Nanobody design against methyltransferase type 11

A lone tryptophan sits on a strand near the C-terminus of the target, a short chain from methyltransferase type 11 that may be a single domain of it. The binder is a 125-residue nanobody. All structures and outcomes here come from computation, and none from experiment.

Target sequence: MVEIFKTDISTEKEAKKVKRKLENLFPDYKINFDLEDCDNILRLENNYIDISLVISVLTEHKIEWLGD

Starting nanobody: DVQLVESGGGLVQPGGSLRLSCAASGRTSSILITGWFRQAPGKAREFVVAITESGVILDAVSLEGRFTISRDNAKNTVYLQINSLRPEDTAVYYCASILRGGIMAFKDADTYHYWGQGTLVTVSS

Numbering runs sequentially along each chain and follows no antibody scheme. Mutations are always in the binder, and each variant is built on the running best, initially the starting nanobody.

The first variant combines Phe106→Pro and Lys107→Arg in CDR3. Neither old residue has assignable contacts, because the starting design has no reliable pose. Honestly, the double mutant looks like a large improvement in predicted binding, and it becomes the running best. Pro106 rests on target Thr59, while Arg107 grazes Thr59 and Glu60. Proline may stiffen the loop in a useful shape, but the two effects cannot be separated.

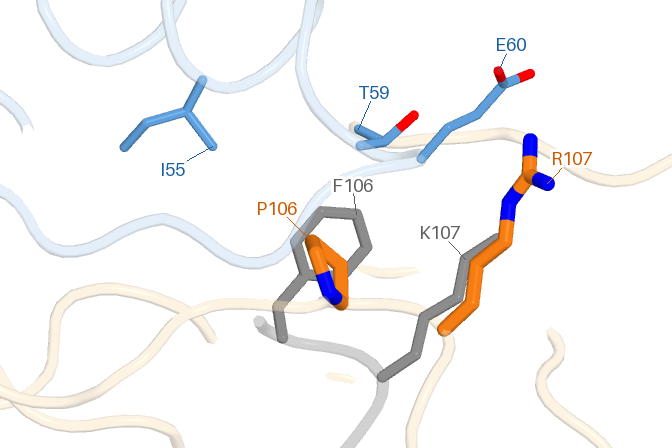
Phe106→Pro and Lys107→Arg near target Ile55, Thr59 and Glu60, with old side chains gray, new ones orange and target residues blue. In every panel, a dashed line is a polar contact in that particular model; some don't hold up in repeat predictions, and the text doesn't count them.

Gly101→Leu changes a CDR3 residue that brushes target Glu64. My guess from the prediction is that it weakens binding, and Gly101 stays. Leucine finds no stable contact, and binder Met104 stops packing against target Ile63. The loop may need glycine's flexibility to seat its neighbors.

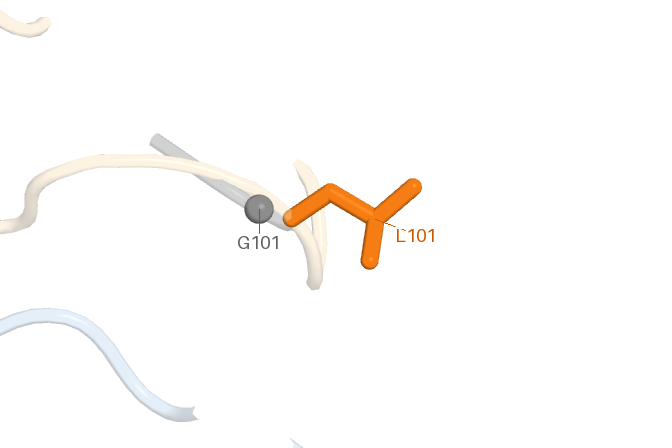
Gly101→Leu, with no target residue near enough to draw.

Leu58→Ser in CDR2 comes together with Gly101→His. Leu58 lies against target Ile55, Ser56 and Thr59, and Gly101 is at the edge of Glu64. The pair is predicted to be strongly unfavorable for binding and is dropped. Neither new residue holds a contact. CDR2 also shifts: binder Thr52, Ser54 and Val56 lose interactions with target Ser52, while Ser54 now hydrogen-bonds to target Asp50 and packs against Ser52 and Leu53. Lost hydrophobic cover, lost glycine flexibility or both could be responsible.

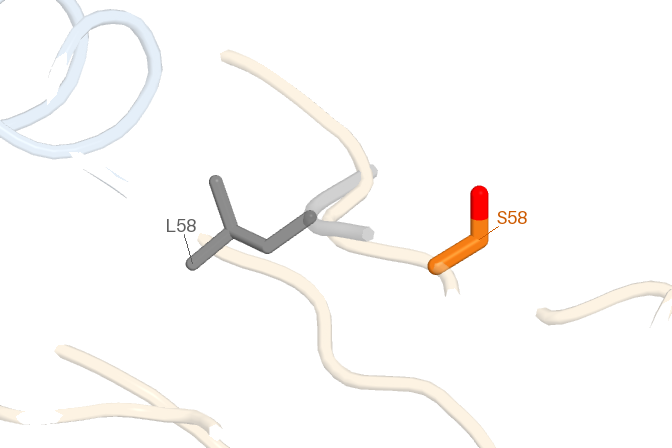
Leu58→Ser, with the old binder overlaid on the new pose and no target residue near enough to draw.

Val56→Leu lengthens a CDR2 side chain that sits against Ser52 and Leu53 on the target helix. The variant is set against the running best, and its predicted binding is far inferior, so Val56 stays. No reliable pose remains. The fit here may be too snug for an extra carbon or different branching.

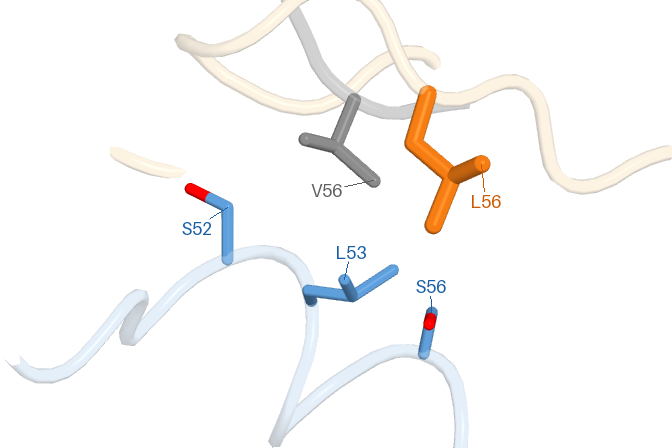
Val56→Leu beside target Ser52, Leu53 and Ser56.

Ile103→Arg replaces a CDR3 residue that leans on target Lys62. Relative to the running best, it is predicted to bind much worse and is discarded. The model no longer places the binder with confidence. Plausibly, isoleucine suits the hydrocarbon stem of the lysine, whereas arginine brings two positive charges together.

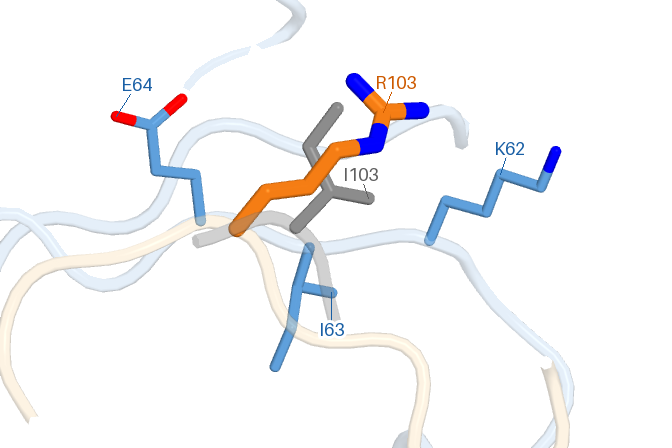
Ile103→Arg beside target Lys62, Ile63 and Glu64.

Arg100→Trp alters a CDR3 residue in faint contact with target Trp65 and Asp68. Flagging this one as probably looser than the running best in the model; Arg100 stays. The new ring does pack against Trp65, so the contacts alone do not explain the loss. A rigid, bulky group may suit this spot less than a flexible, charged one.

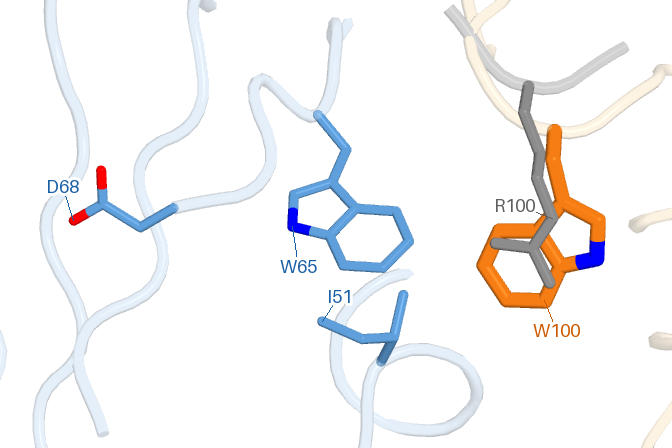
Arg100→Trp near target Ile51, Trp65 and Asp68.

Ile103→Leu puts an isomer in place of the side chain resting on target Lys62. Honestly, the mutant looks like a wash for predicted binding, and Ile103 stays. Leucine keeps the same contact, suggesting that nonpolar bulk matters more here than exact branching.

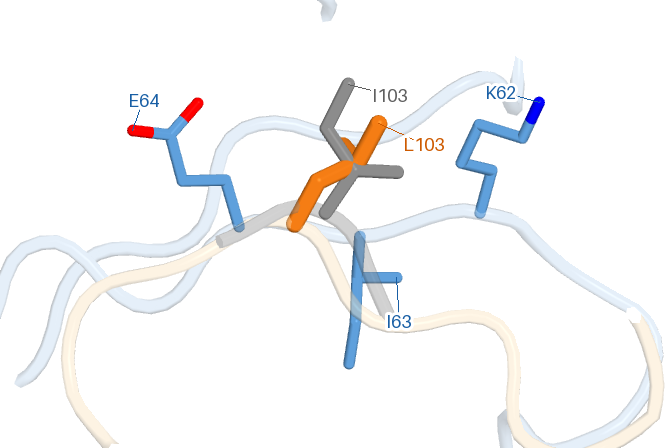
Ile103→Leu beside target Lys62, Ile63 and Glu64.

Gly102→His and Met104→Ala arrive together in CDR3. Gly102 skims target Ile63 and Glu64. Met104 packs against Ile55, Ile63 and Trp65 and forms a backbone-to-backbone hydrogen bond with Ile63. My guess from the model is that the pair greatly weakens binding, and neither is kept. The pose becomes unreliable. Alanine may leave the hydrophobic patch unfilled and histidine may crowd the loop, but neither is tested alone.

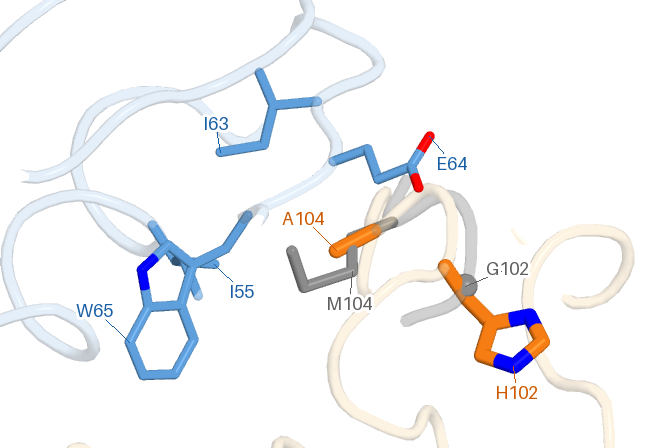
Gly102→His and Met104→Ala near target Ile55, Ile63, Glu64 and Trp65.

Ala105→Tyr enlarges a CDR3 residue whose only partner is target Lys62. The mutation is predicted to be favorable for binding and joins the running best. Tyrosine spreads across Thr59, Glu60, His61 and Lys62, the target loop between helix and strand. Its broad ring and polar tip probably suit a partly polar surface that alanine cannot reach.

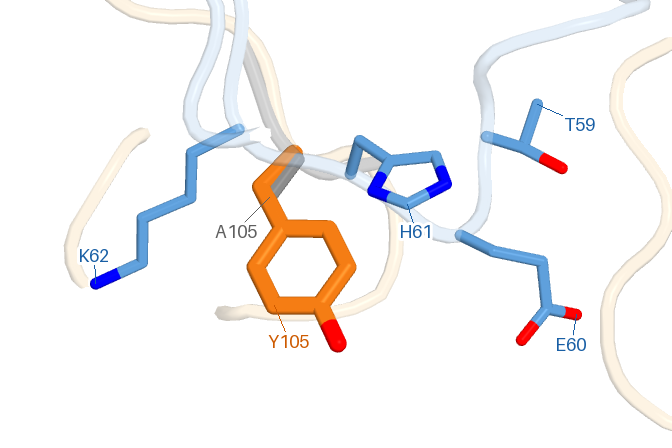
Ala105→Tyr beside target Thr59, Glu60, His61 and Lys62.

Met104→Ile changes a residue that now contacts target Ile55, Ile63, Glu64 and Trp65, with its backbone hydrogen-bonded to Ile63. Set against the running best, the variant has superior computed binding and is carried forward. Ile104 keeps the hydrogen bond and the packing against both isoleucines, but gives up Glu64 and Trp65. The gain may come from a stiffer, beta-branched side chain that favors the extended backbone needed to pair with a strand.

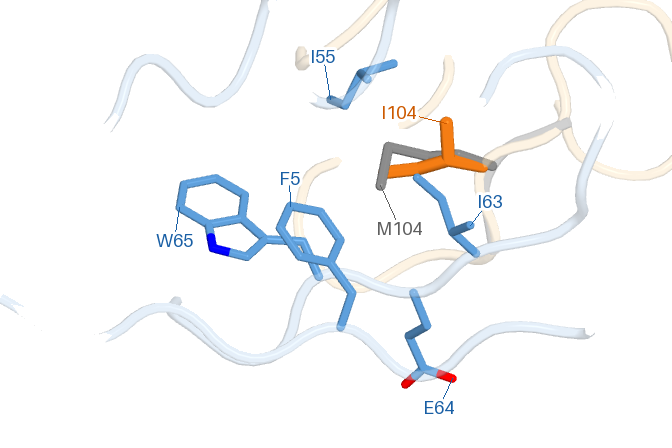
Met104→Ile among target Phe5, Ile55, Ile63, Glu64 and Trp65.

Arg100→Lys swaps a residue that, in the current design, forms a salt bridge with target Asp68. Relative to the running best, it probably binds the same according to the model, and Arg100 stays. Lysine holds no lasting contact, so the bridge seems to add little. The earlier tryptophan penalty may owe more to bulk or lost charge than to that specific pairing.

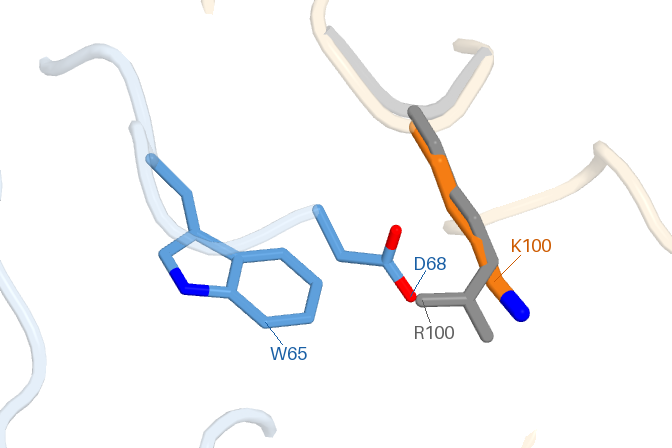
Arg100→Lys near target Trp65 and Asp68.

Ser54→Gly removes a CDR2 side chain at a position hydrogen-bonded to target Ser52. Flagging it as probably indistinguishable from the running best in computed binding; Ser54 stays. Glycine only grazes Ser52. The bond appears dispensable, perhaps because water can take its place.

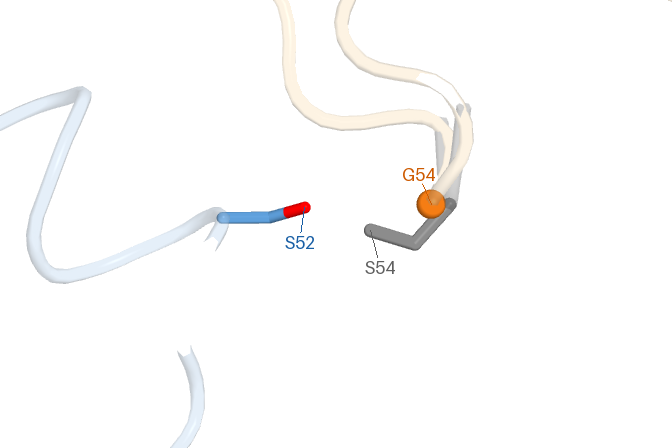
Ser54→Gly beside target Ser52.

Ser30→Arg changes a CDR1 residue with no persistent target contact. Honestly, the mutant looks like a wash in the prediction and is not kept. Arginine finds no partner either, as expected for a position outside the interface. Binder Asp59 stops packing against target Thr59, at no evident cost.

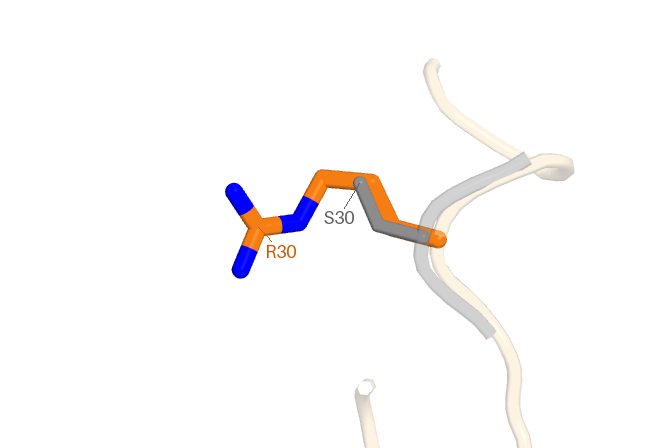
Ser30→Arg, with no target residue near enough to draw.

Ser54→Lys puts a long, charged side chain at the position hydrogen-bonded to target Ser52. My guess from the computation is that binding is unchanged, and Ser54 stays. Lysine only brushes target Tyr48 and Ser52. With glycine also tolerated, this looks like an exposed rim position.

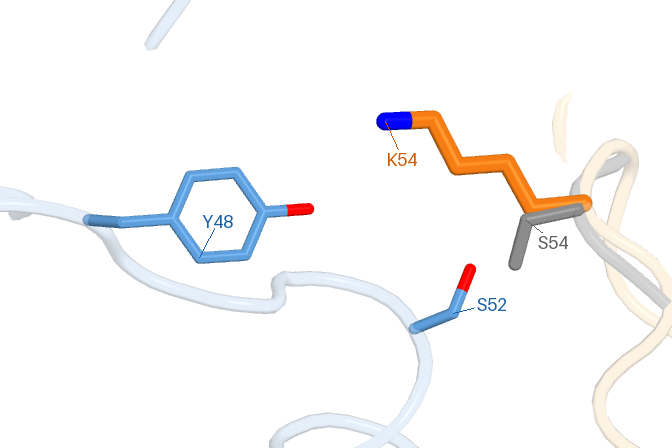
Ser54→Lys near target Tyr48 and Ser52.

Ile104→Pro replaces the residue that packs against target Ile55 and Ile63 and pairs with the Ile63 backbone. The mutation is predicted to be very unfavorable for binding, so Ile104 stays. No trustworthy pose is found. Proline lacks an amide hydrogen and restricts the backbone, which probably disrupts the strand pairing as well as the packing.

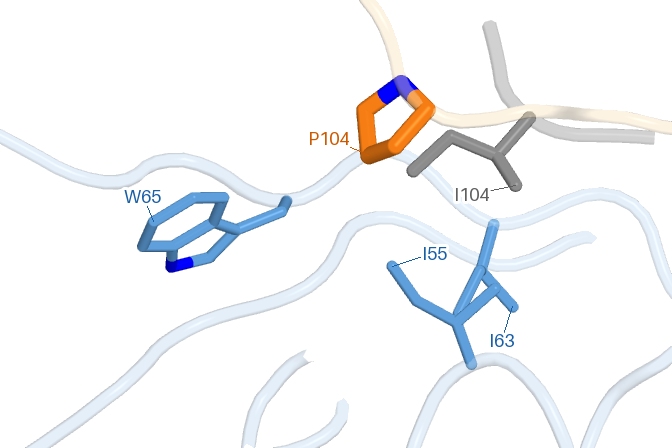
Ile104→Pro near target Ile55, Ile63 and Trp65.

Thr52→Leu changes a CDR2 residue that both hydrogen-bonds to and packs against target Ser52. Set against the running best, the variant shows far inferior modelled binding and is dropped. Leucine lies against target Ile55 and Ser56 instead. Binder Ser54 and Val56 lose their hold on Ser52, and Leu32 leaves Ile55. New contacts do not compensate: Val56 with target Ser56, Pro106 with Thr59, and a salt bridge from Arg107 to Glu60. A larger side chain without a hydroxyl probably pushes CDR2 out of register with the helix.

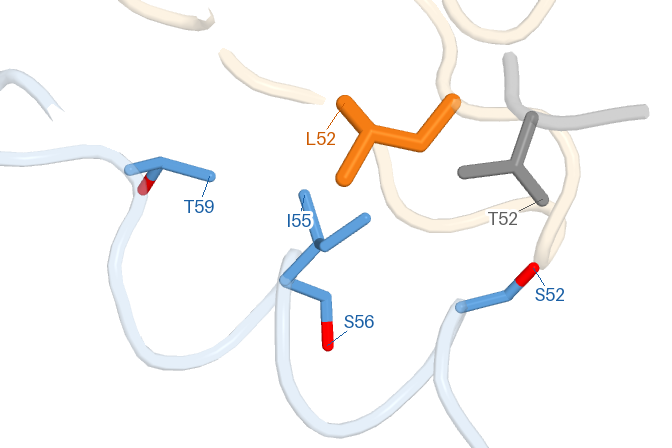
Binder Thr52→Leu beside target Ser52, Ile55, Ser56 and Thr59.

Ile103→Gly strips away the side chain that rests on target Lys62. Relative to the running best, it is expected to bind worse, and Ile103 stays. Glycine loses that packing and only skims Ile63. Together with the leucine and arginine results, this suggests that missing bulk is costly and a positive charge costlier.

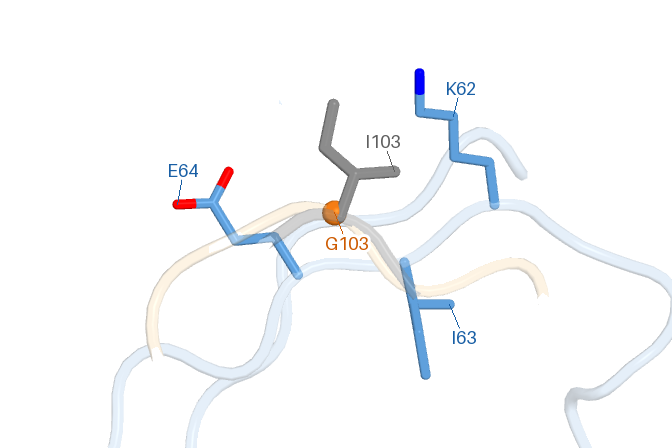
Ile103→Gly near target Lys62, Ile63 and Glu64.

Ile33→Val shortens a CDR1 residue in marginal contact with target Ile55. Flagging it as probably no different from the running best in predicted binding; Ile33 stays. Valine has no stable contact, so that light touch presumably contributes little.

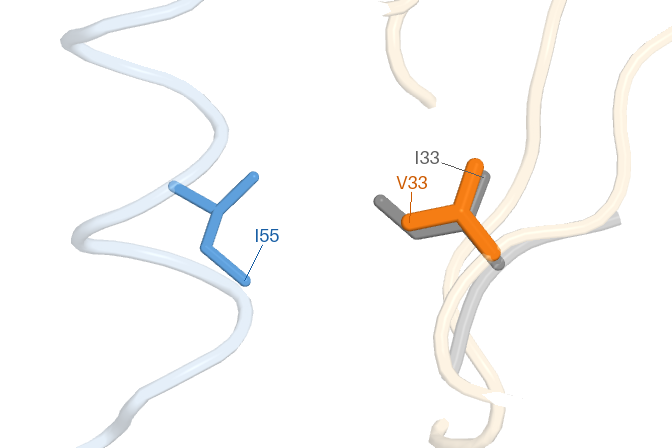
Ile33→Val near target Ile55.

The best design overall carries Met104→Ile, Ala105→Tyr, Phe106→Pro and Lys107→Arg, all in CDR3. It is predicted to bind far better than the start, with a confidently modelled interface.

Final nanobody: DVQLVESGGGLVQPGGSLRLSCAASGRTSSILITGWFRQAPGKAREFVVAITESGVILDAVSLEGRFTISRDNAKNTVYLQINSLRPEDTAVYYCASILRGGIIYPRDADTYHYWGQGTLVTVSS

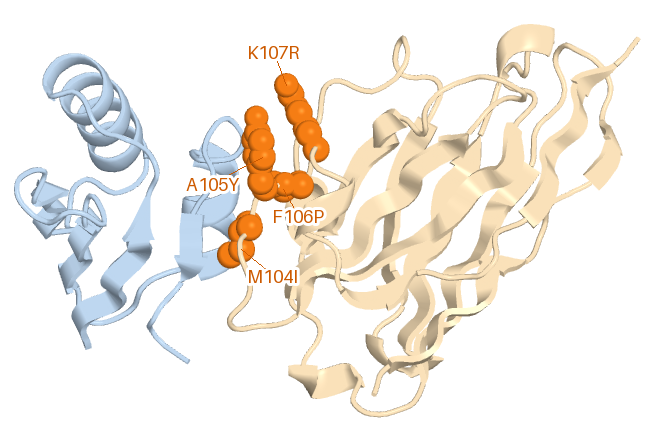
The final complex, with the target pale blue, the binder pale orange and side chains that differ from the start as orange spheres.

Against this target, the predictions favor a CDR3 that pairs with the strand at Ile63. Binder position 104 does best with isoleucine, covering target Ile55 and Ile63 while keeping its backbone hydrogen bond. Position 103 wants isoleucine or leucine against target Lys62, which also forms a salt bridge with binder Asp108. Position 105 favors tyrosine across the target loop from Thr59 to Lys62. Pro106 and Arg107 help as a pair, though neither is among the final design's main contacts.

On the target helix, the predictions favor a small hydroxyl-bearing threonine at binder position 52 and a compact valine at 56. Binder Leu32, Leu58 and Asp59 complete that face, although none is mutated alone. Binder positions 30, 33 and 54 tolerate the changes tried, and 100 accepts lysine. The changes to avoid are leucine at 52, 56 or 101, tryptophan at 100, arginine or glycine at 103, and proline at 104, along with the pairs Leu58→Ser with Gly101→His and Gly102→His with Met104→Ala.